Biochemist: The target is a bacterial sulfurtransferase of the TusA family: MTASDVKENVILVDCINQNCPMPLVNTRATIMKSKKGDIIKVIGTHPQSFEEIPMALDAMGKKIIEKRQEGNKWYIVFEV

The starting nanobody, numbered sequentially along its chain, is: QVQLQESGGGLVQAGGSLRLSCAASGSISGIISTGWYRQAPGKEREFVATINSKGRTYYADSVKGRFTISRDNAKNTVYLQMNSLKPEDTAVYYCAVLKLDEDDEDDFDFYWGQGTQVTVSS

Predicted structure:
């Protein structure tokens, strides 16, 4: 394993303009394809998903690194 | 796994009210949120309202002030009170829960009811 392999474990999930349930479905699918320690960044616009994704992550014991809302857009960064 | 039973749909005149019920049974542990979604003919299913395990509620802009979601934990039932109904509210209304997977608590999924028809005539 090289240092560049460690630095390239950030995974983007683009959910901009997606309606429920797609942001949660896509986040789940990405988690299932990832490895422990991978960093996932989910971006979106649907306000219900901005609350419910963190609630699901907390219930699963995943570490939320950052979440932020900027106008109608938001992002959530977490470790698998 | 979790089973959802919807009721309360029907035909109502514009300006009227309906109350939808979603009773959850079976595997009900790990529910994160319960919500209502609707699909009109020829349109995509859209979010209407949700209530999460912390009691916070969210509404689509098109229903704010007219619809109220609530929960009766003793009955494992979530309600959608729909007031001041408009023909544009005509749709099949689906109950859905977001919950941890029964077999893998490191996973979550949506579970959907069969839907109940709401028809609002002018």
């Amino acid at each position: 394993m090289t240092a560049s392999d460690v630095k390239e474990n950030v995974i983007l999930v683009d959910c901009i303009n997606q309606n429920c349930p797609m942001p949660l479905v896509n986040t789940r699918a990405t988690i299932m394809k990832s490895k422990k320690g991978d960093i996932i960044k989910v971006i979106g616009t649907h306000p219900q998903s901005f609350e419910e994704i963190p609630m699901a992550l907390d219930a699963m014991g995943k570490k939320i690194i950052e979440k932020r809302q900027e106008g109608n857009k938001w992002y959530i960064v977490f470790e698998v | 796994q979790v089973q959802l039973q919807e009721s309360g749909g029907g035909l109502v005149q514009a300006g009227g009210s309906l109350r939808l019920s979603c009773a959850a049974s079976g595997s009900i542990s790990g529910i994160i949120s319960t919500g209502w979604y609707r699909q009109a003919p020829g349109k995509e299913r859209e979010f209407v309202a949700t209530i999460n395990s912390k009691g916070r509620t969210y509404y689509a802009d098109s229903v704010k002030g007219r619809f109220t979601i609530s929960r009766d934990n003793a009955k494992n039932t979530v309600y959608l009170q729909m007031n001041s109904l408009k023909p544009e509210d005509t749709a099949v209304y689906y109950c859905a829960v977001l919950k941890l997977d029964e077999d893998d608590e490191d996973d979550f999924d949506f579970y959907w009811g069969q839907g109940t028809q709401v028809t609002v005539s002018s």

Structural biologist: Every structure and change in binding we discuss is a computed prediction, with no measurement behind it.

Biochemist: What happens with phenylalanine in place of the binder's Tyr58, in CDR2?

Structural biologist: Predicted affinity rises sharply, and the mutation is kept. The starting nanobody has no reliable placement on the target, whereas Phe58 settles against the target's Pro47, Gln48 and Glu51. Only a hydroxyl has gone, so I infer that this helical patch suits a ring with a nonpolar tip.

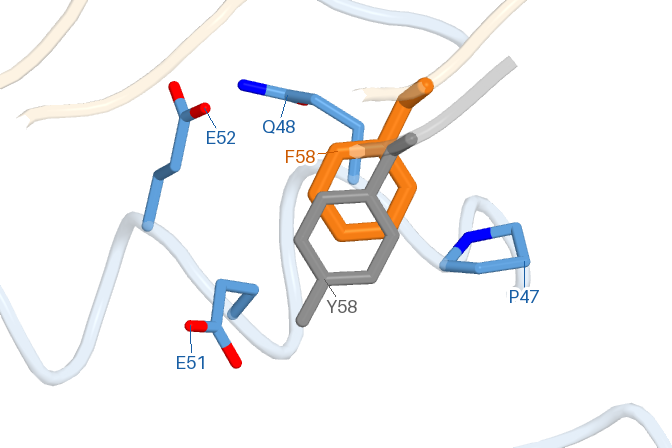
Phenylalanine (orange) in place of Tyr58 (gray), with target residues Pro47, Gln48, Glu51 and Glu52 in blue. In every panel, a dashed line is a polar contact in that particular model; the description keeps to bonds found in a majority of the models.

Biochemist: And in CDR3, isoleucine in place of Phe108 with tyrosine in place of Phe110?

Structural biologist: The calculation favors the pair, making this the best design so far. Tyr110 still touches the target's Pro21, Leu24 and Val25, giving up Cys20 but adding a hydrogen bond to Glu52. The smaller Ile108 stops packing against target Leu24 and Arg28, yet keeps Ala56, Met60 and its backbone hydrogen bond to Arg28. Binder Thr50 also gains a hydrogen bond to target Gln48. The new bonds may help, but neither mutation can be credited alone.

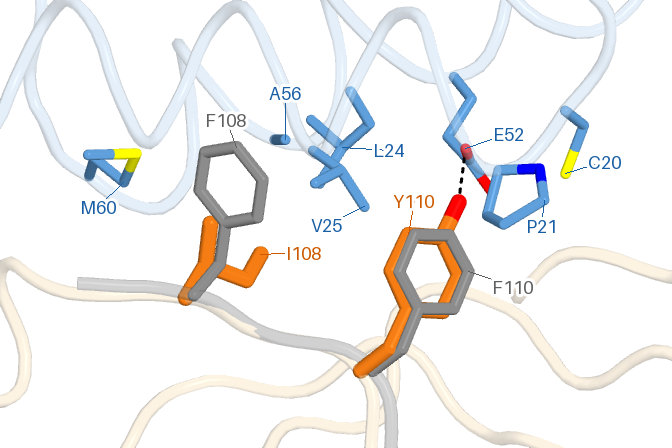
Isoleucine in place of Phe108 and tyrosine in place of Phe110, near target Pro21, Leu24, Val25, Glu52, Ala56 and Met60.

Biochemist: What about asparagine in place of Lys54, in CDR2?

Structural biologist: Predicted binding is about the same, so lysine stays. Both side chains lie against the target's Met55. Asparagine adds a hydrogen bond to target Glu51, which may merely replace bonds to water.

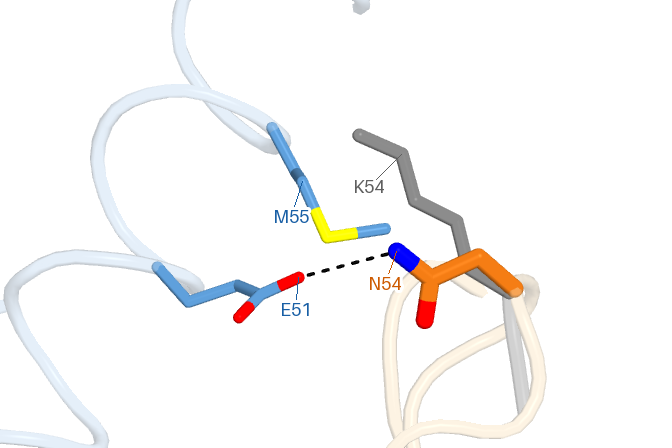
Asparagine in place of Lys54, with target Glu51 and Met55.

Biochemist: How does alanine in place of Tyr110 fare?

Structural biologist: It is predicted to bind far worse than the best design so far. The nanobody no longer has a convincing docked position. A methyl group presumably cannot cover the target's Pro21, Leu24 and Val25, and it offers Glu52 no hydrogen bond.

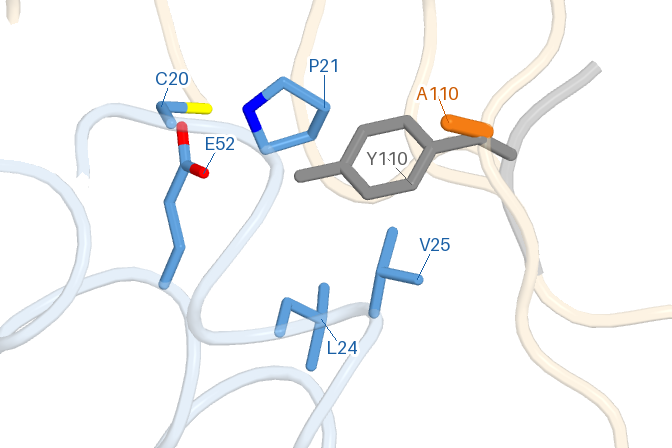
Alanine in place of Tyr110, with target Cys20, Pro21, Leu24, Val25 and Glu52.

Biochemist: And valine in place of Tyr110, with asparagine in place of Ser33 in CDR1?

Structural biologist: This candidate is strongly disfavored by the calculation, and its placement is uncertain. Both original residues hydrogen-bond to the target's Glu52, so two hydroxyl partners disappear along with the ring. Valine is hydrophobic, but probably too short to stand in for tyrosine.

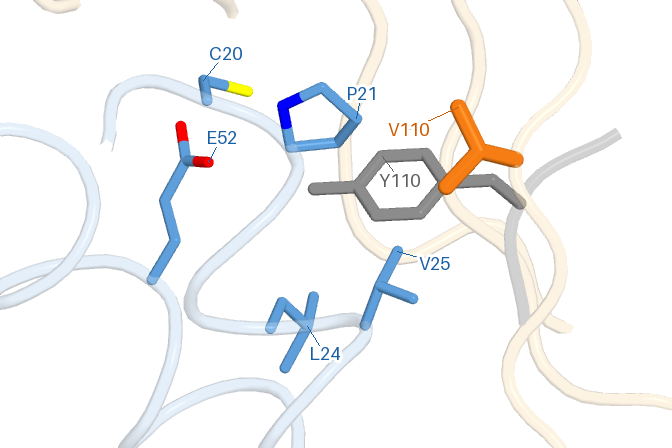
Valine in place of Tyr110, with target Cys20, Pro21, Leu24, Val25 and Glu52.

Biochemist: What does isoleucine in place of Thr57 do?

Structural biologist: Predicted affinity hardly moves, and threonine stays. Although this CDR2 position adjoins Phe58, neither side chain makes lasting contact with the target.

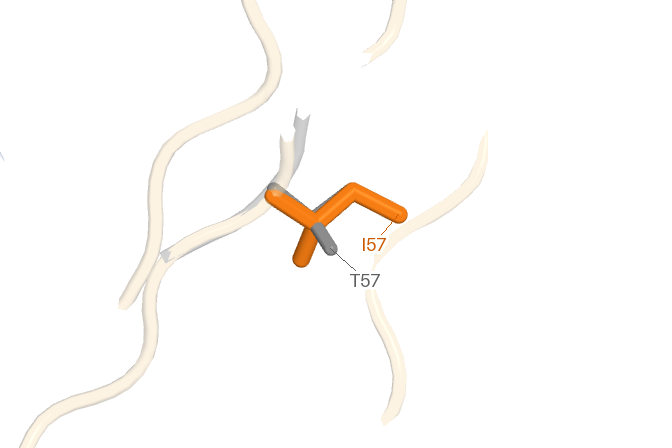
Isoleucine in place of Thr57, with no target residue near enough to draw.

Biochemist: What about proline in place of Leu100 and glutamate in place of Asp106, both in CDR3?

Structural biologist: The candidate is predicted to bind better and becomes the best design so far. Glu106, one methylene longer, rests against the target's Met60, which aspartate only grazes. Pro100 gives up leucine's contact with target Ala59, while binder Ile108 shifts from target Ala56 to Ala59. Proline might stiffen the loop, but the two effects cannot be separated.

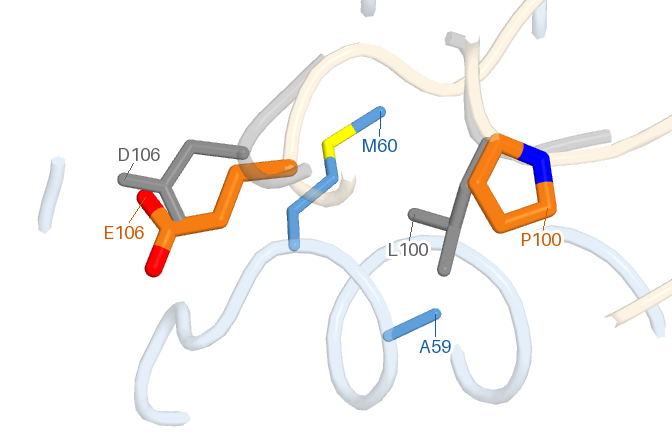
Proline in place of Leu100 and glutamate in place of Asp106, with target Ala59 and Met60.

Biochemist: And serine in place of Phe58?

Structural biologist: Predicted affinity falls steeply. Serine hydrogen-bonds to the target's Gln48, but the ring's packing across Pro47, Gln48 and Glu51 is gone. A small polar group seems a poor substitute for that broad surface.

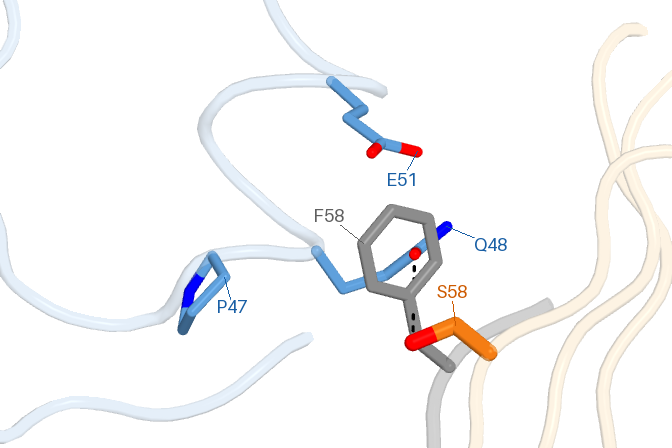
Serine in place of Phe58, with target Pro47, Gln48 and Glu51.

Biochemist: How about valine in place of Asn52 and arginine in place of Lys54, in CDR2?

Structural biologist: The calculation strongly disfavors them. Arg54 keeps the target's Met55 and forms a salt bridge with Glu51, while Val52 trades asparagine's Met55 contact for Glu51. Meanwhile, binder Arg56 stops packing against that glutamate. Crowding there may outweigh the new salt bridge, though either mutation could be responsible.

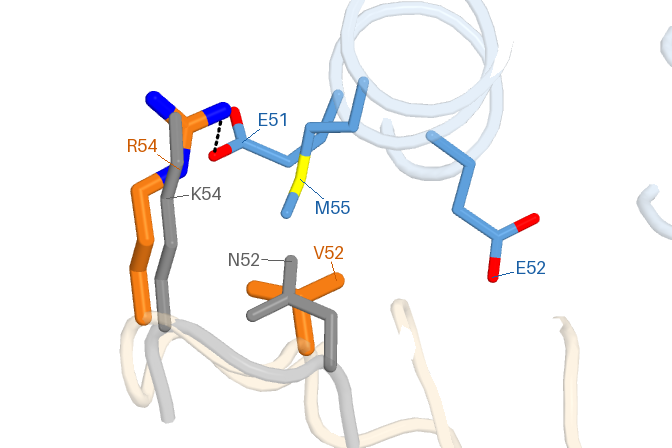
Valine in place of Asn52 and arginine in place of Lys54, with target Glu51, Glu52 and Met55.

Biochemist: What comes of leucine in place of Asp109, in CDR3?

Structural biologist: It is predicted to bind worse. Leucine still lies against the target's Arg28 but cannot form aspartate's salt bridge, and binder Ile108 loses its backbone hydrogen bond to the same arginine. The negative charge probably helps hold Arg28 against the loop.

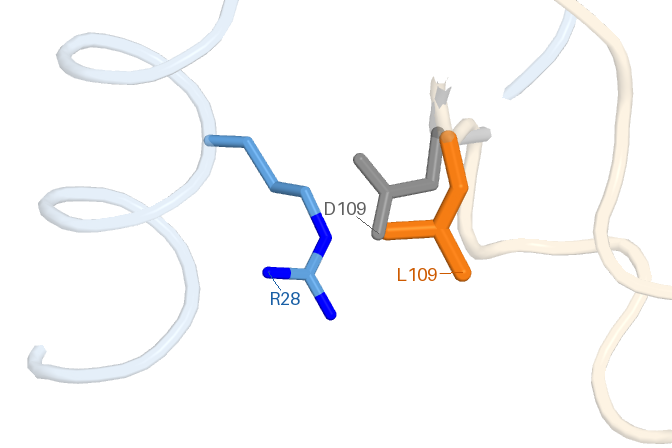
Leucine in place of Asp109, with target Arg28.

Biochemist: And tyrosine in place of Phe58, with asparagine in place of Tyr110?

Structural biologist: There is a large fall in predicted affinity, and no dependable arrangement of the complex emerges. The candidate restores the starting hydroxyl at 58 and removes the ring covering the target's Pro21, Leu24 and Val25. Earlier candidates make both changes suspect.

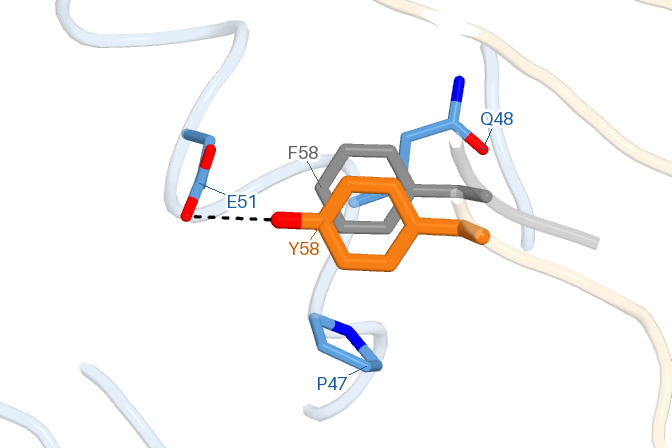
Tyrosine in place of Phe58, with target Pro47, Gln48 and Glu51.

Biochemist: What about leucine in place of Ile32 in CDR1, and isoleucine in place of Leu98 in CDR3?

Structural biologist: Together they are predicted to bind far worse. Residue 32 keeps the target's Met55 but exchanges Ala56 for Ala59, and residue 98 keeps target Glu52 but loses Leu24. A hydrogen bond to Glu52 also passes from binder Ser33 to binder Tyr37. These side chains are isomers, so branching appears to matter at one or both sites.

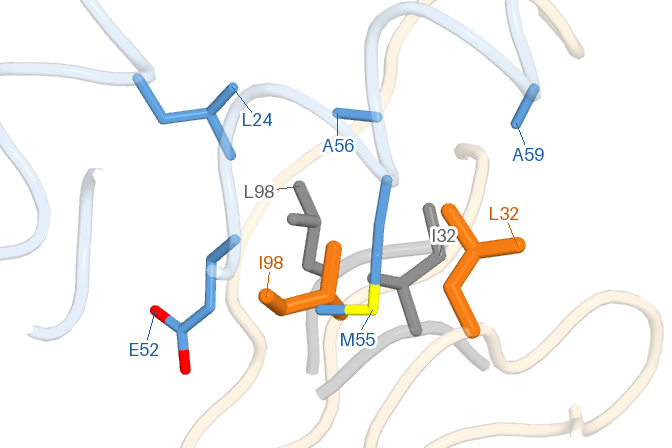
Leucine in place of Ile32 and isoleucine in place of Leu98, with target Leu24, Glu52, Met55, Ala56 and Ala59.

Biochemist: How do glutamate in place of Ser53 and glutamine in place of Phe58 fare?

Structural biologist: They are heavily disfavored by the calculation. Either residue at 53 only brushes the target's Met55. Gln58 retains target Gln48 and Glu51, even hydrogen-bonding to the latter, but loses Pro47. The binder's framework residues Tyr37 and Phe47 also lose target Pro21 and Cys20, respectively. That fits a need for the ring, although the added charge may contribute.

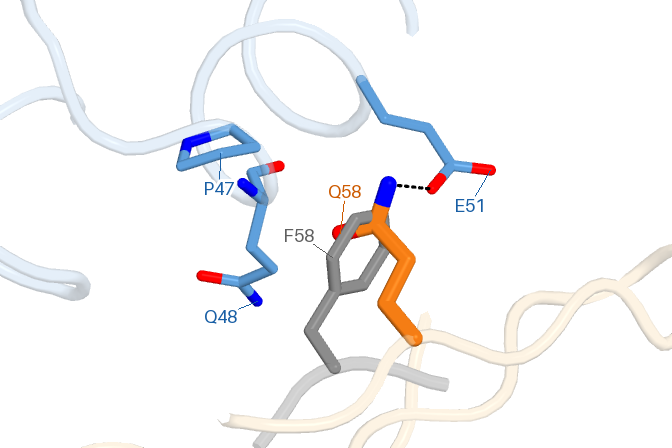
Glutamine in place of Phe58, with target Pro47, Gln48 and Glu51.

Biochemist: And alanine in place of Ser33, with phenylalanine in place of Ile108?

Structural biologist: Predicted affinity drops a long way. Alanine cannot make serine's hydrogen bond to the target's Glu52. Phe108 regains packing with target Leu24, Arg28 and Ala56 while leaving Ala59, and binder Tyr110 loses target Val25. The missing hydrogen bond is a plausible cause, but it isn't isolated here.

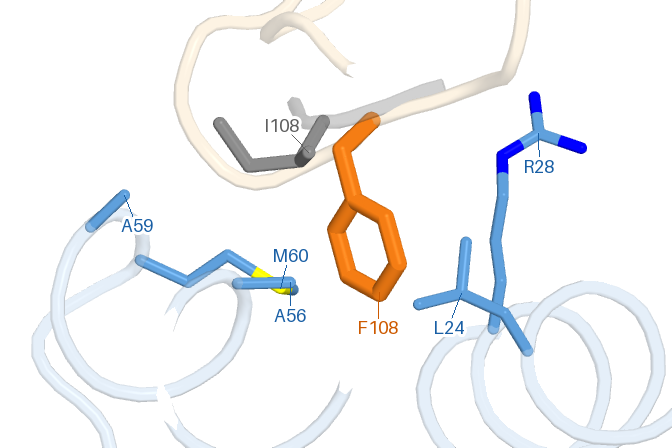
Phenylalanine in place of Ile108, with target Leu24, Arg28, Ala56, Ala59 and Met60.

Biochemist: What happens with tryptophan in place of Glu106 and glutamate in place of Tyr110?

Structural biologist: The candidate is predicted to bind much worse and cannot be placed with confidence. Glutamate at 110 would bring a negative charge to a hydrophobic patch beside the target's own Glu52. How tryptophan behaves near target Met60 remains unclear.

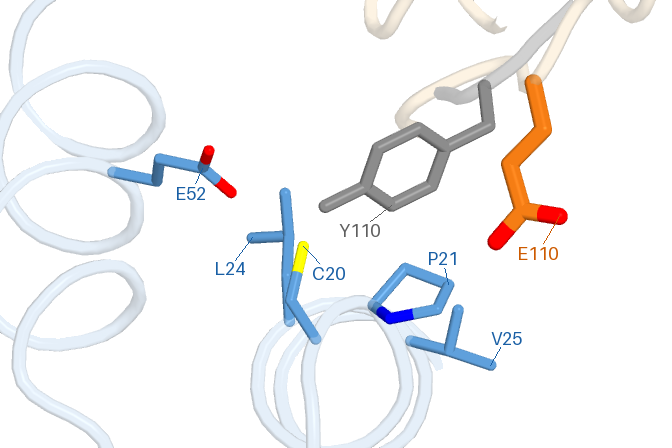
Glutamate in place of Tyr110, with target Cys20, Pro21, Leu24, Val25 and Glu52.

Biochemist: And arginine in place of Tyr110?

Structural biologist: The calculation strongly disfavors it, giving no trustworthy binding geometry. Arginine could in principle pair with the target's Glu52, but its flexible, charged side chain apparently cannot replace a ring against Pro21, Leu24 and Val25.

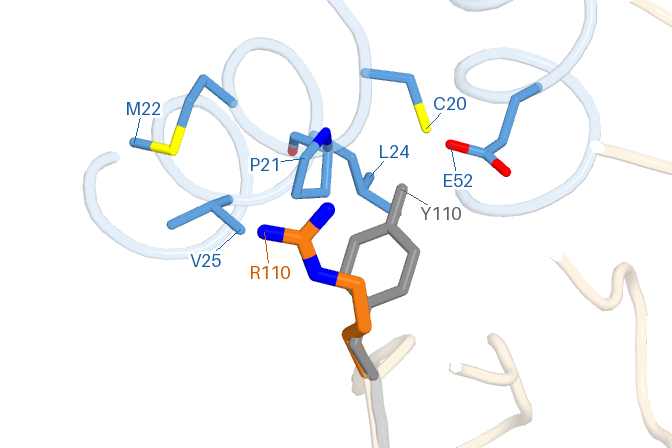
Arginine in place of Tyr110, overlaid on the earlier design's pose, near target Pro21, Leu24, Val25 and Glu52.

Biochemist: What about glutamate in place of the binder's Asn52, with tyrosine in place of Asp109?

Structural biologist: Predicted affinity falls greatly, and the nanobody's position becomes uncertain. Tyrosine removes a charged partner of the target's Arg28, while the new glutamate would sit by target Met55, near the acidic Glu51 and Glu52. Both could spoil the charge match.

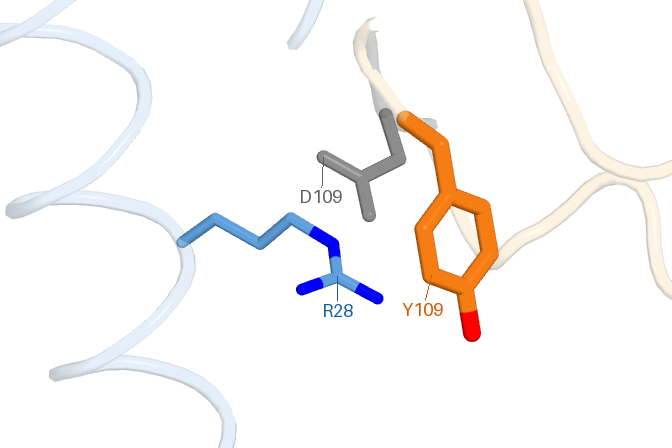
Tyrosine in place of Asp109, overlaid on the earlier design's pose, with target Arg28.

Biochemist: How does tryptophan in place of Ile32 do?

Structural biologist: It is predicted to bind far worse, with no well-defined complex. Isoleucine fits against the target's Met55 and Ala56, and I suspect that this helix face leaves too little room for an indole.

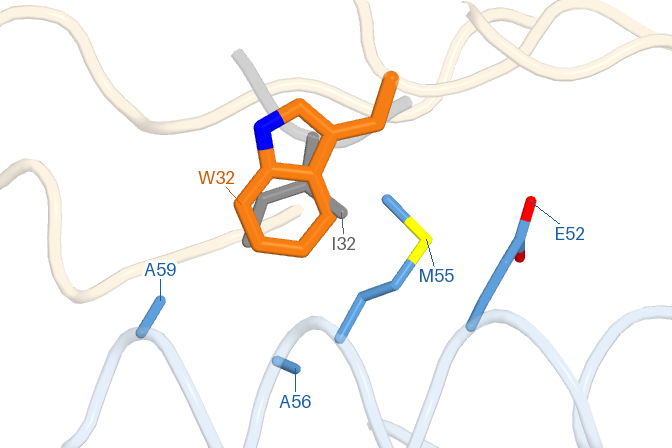
Tryptophan in place of Ile32, with target Glu52, Met55, Ala56 and Ala59.

Biochemist: And in CDR2, alanine in place of Thr50 with aspartate in place of Asn52?

Structural biologist: The pair is strongly disfavored by the calculation. Alanine loses threonine's hydrogen bond to the target's Gln48 and scarcely reaches it. Asp52 keeps target Met55 but adds negative charge near an acidic stretch. Framework contacts with target Cys20 and Pro21 are also lost, and either mutation could be to blame.

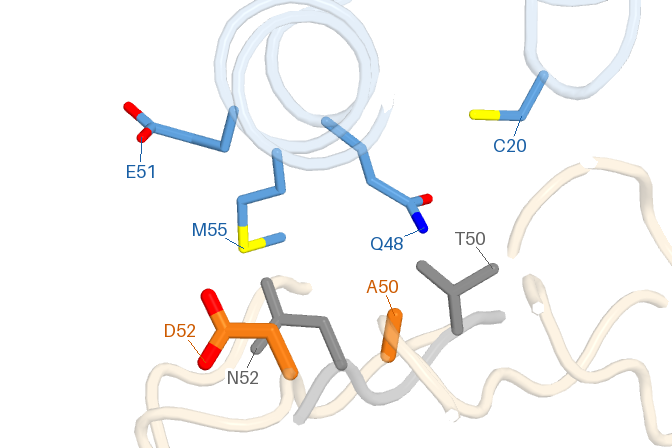
Alanine in place of Thr50 and aspartate in place of Asn52, with target Cys20, Gln48, Glu51 and Met55.

Biochemist: Which design comes out best overall?

Structural biologist: The one with phenylalanine in place of Tyr58, proline in place of Leu100, glutamate in place of Asp106, isoleucine in place of Phe108 and tyrosine in place of Phe110. It is predicted to bind far better than the start, with a confidently modelled interface.

Its sequence is: QVQLQESGGGLVQAGGSLRLSCAASGSISGIISTGWYRQAPGKEREFVATINSKGRTFYADSVKGRFTISRDNAKNTVYLQMNSLKPEDTAVYYCAVLKPDEDDEEDIDYYWGQGTQVTVSS

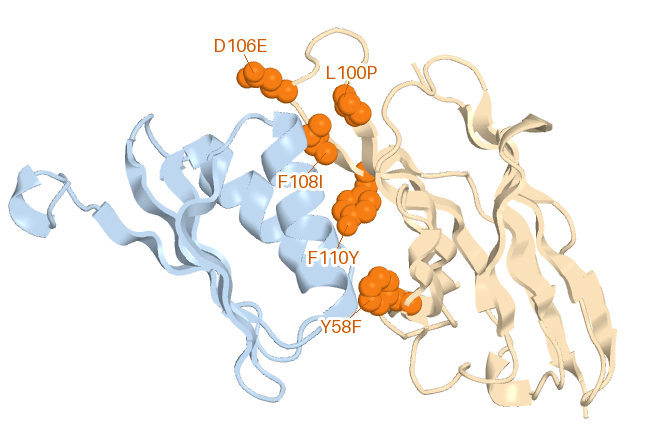
The whole final complex, with the target pale blue, the binder pale orange and side chains that differ from the start as orange spheres.

Biochemist: So what does this target want from a binder?

Structural biologist: The predictions favor two aromatic anchors: phenylalanine at 58 against the target's Pro47, Gln48 and Glu51, and tyrosine at 110 over its Pro21, Leu24 and Val25, hydrogen-bonded to Glu52. The binder's framework residues Tyr37, Phe47 and Trp112 add packing around target Cys20 and Pro21.

Around these, the favored design places aliphatic side chains: Ile32 on the target's Met55 and Ala56, Leu98 on its Leu24 and Glu52, and Ile108 on its Ala59 and Met60, the last also reached by binder Glu106. The small hydroxyl side chains of Ser33 and Thr50 bond to target Glu52 and Gln48, though the evidence for them comes from paired mutations. Charges are complementary, with binder Asp107 and Asp109 meeting target Arg28, and binder Arg56 meeting target Glu51.

The predictions argue against losing either ring, restoring the hydroxyl at 58, putting a bulky residue at 32 or removing the charge at 109. Every candidate replacing binder Asn52 is also disfavored, always alongside another mutation. An extra hydrogen bond or salt bridge is no assurance of better predicted binding when existing packing is lost.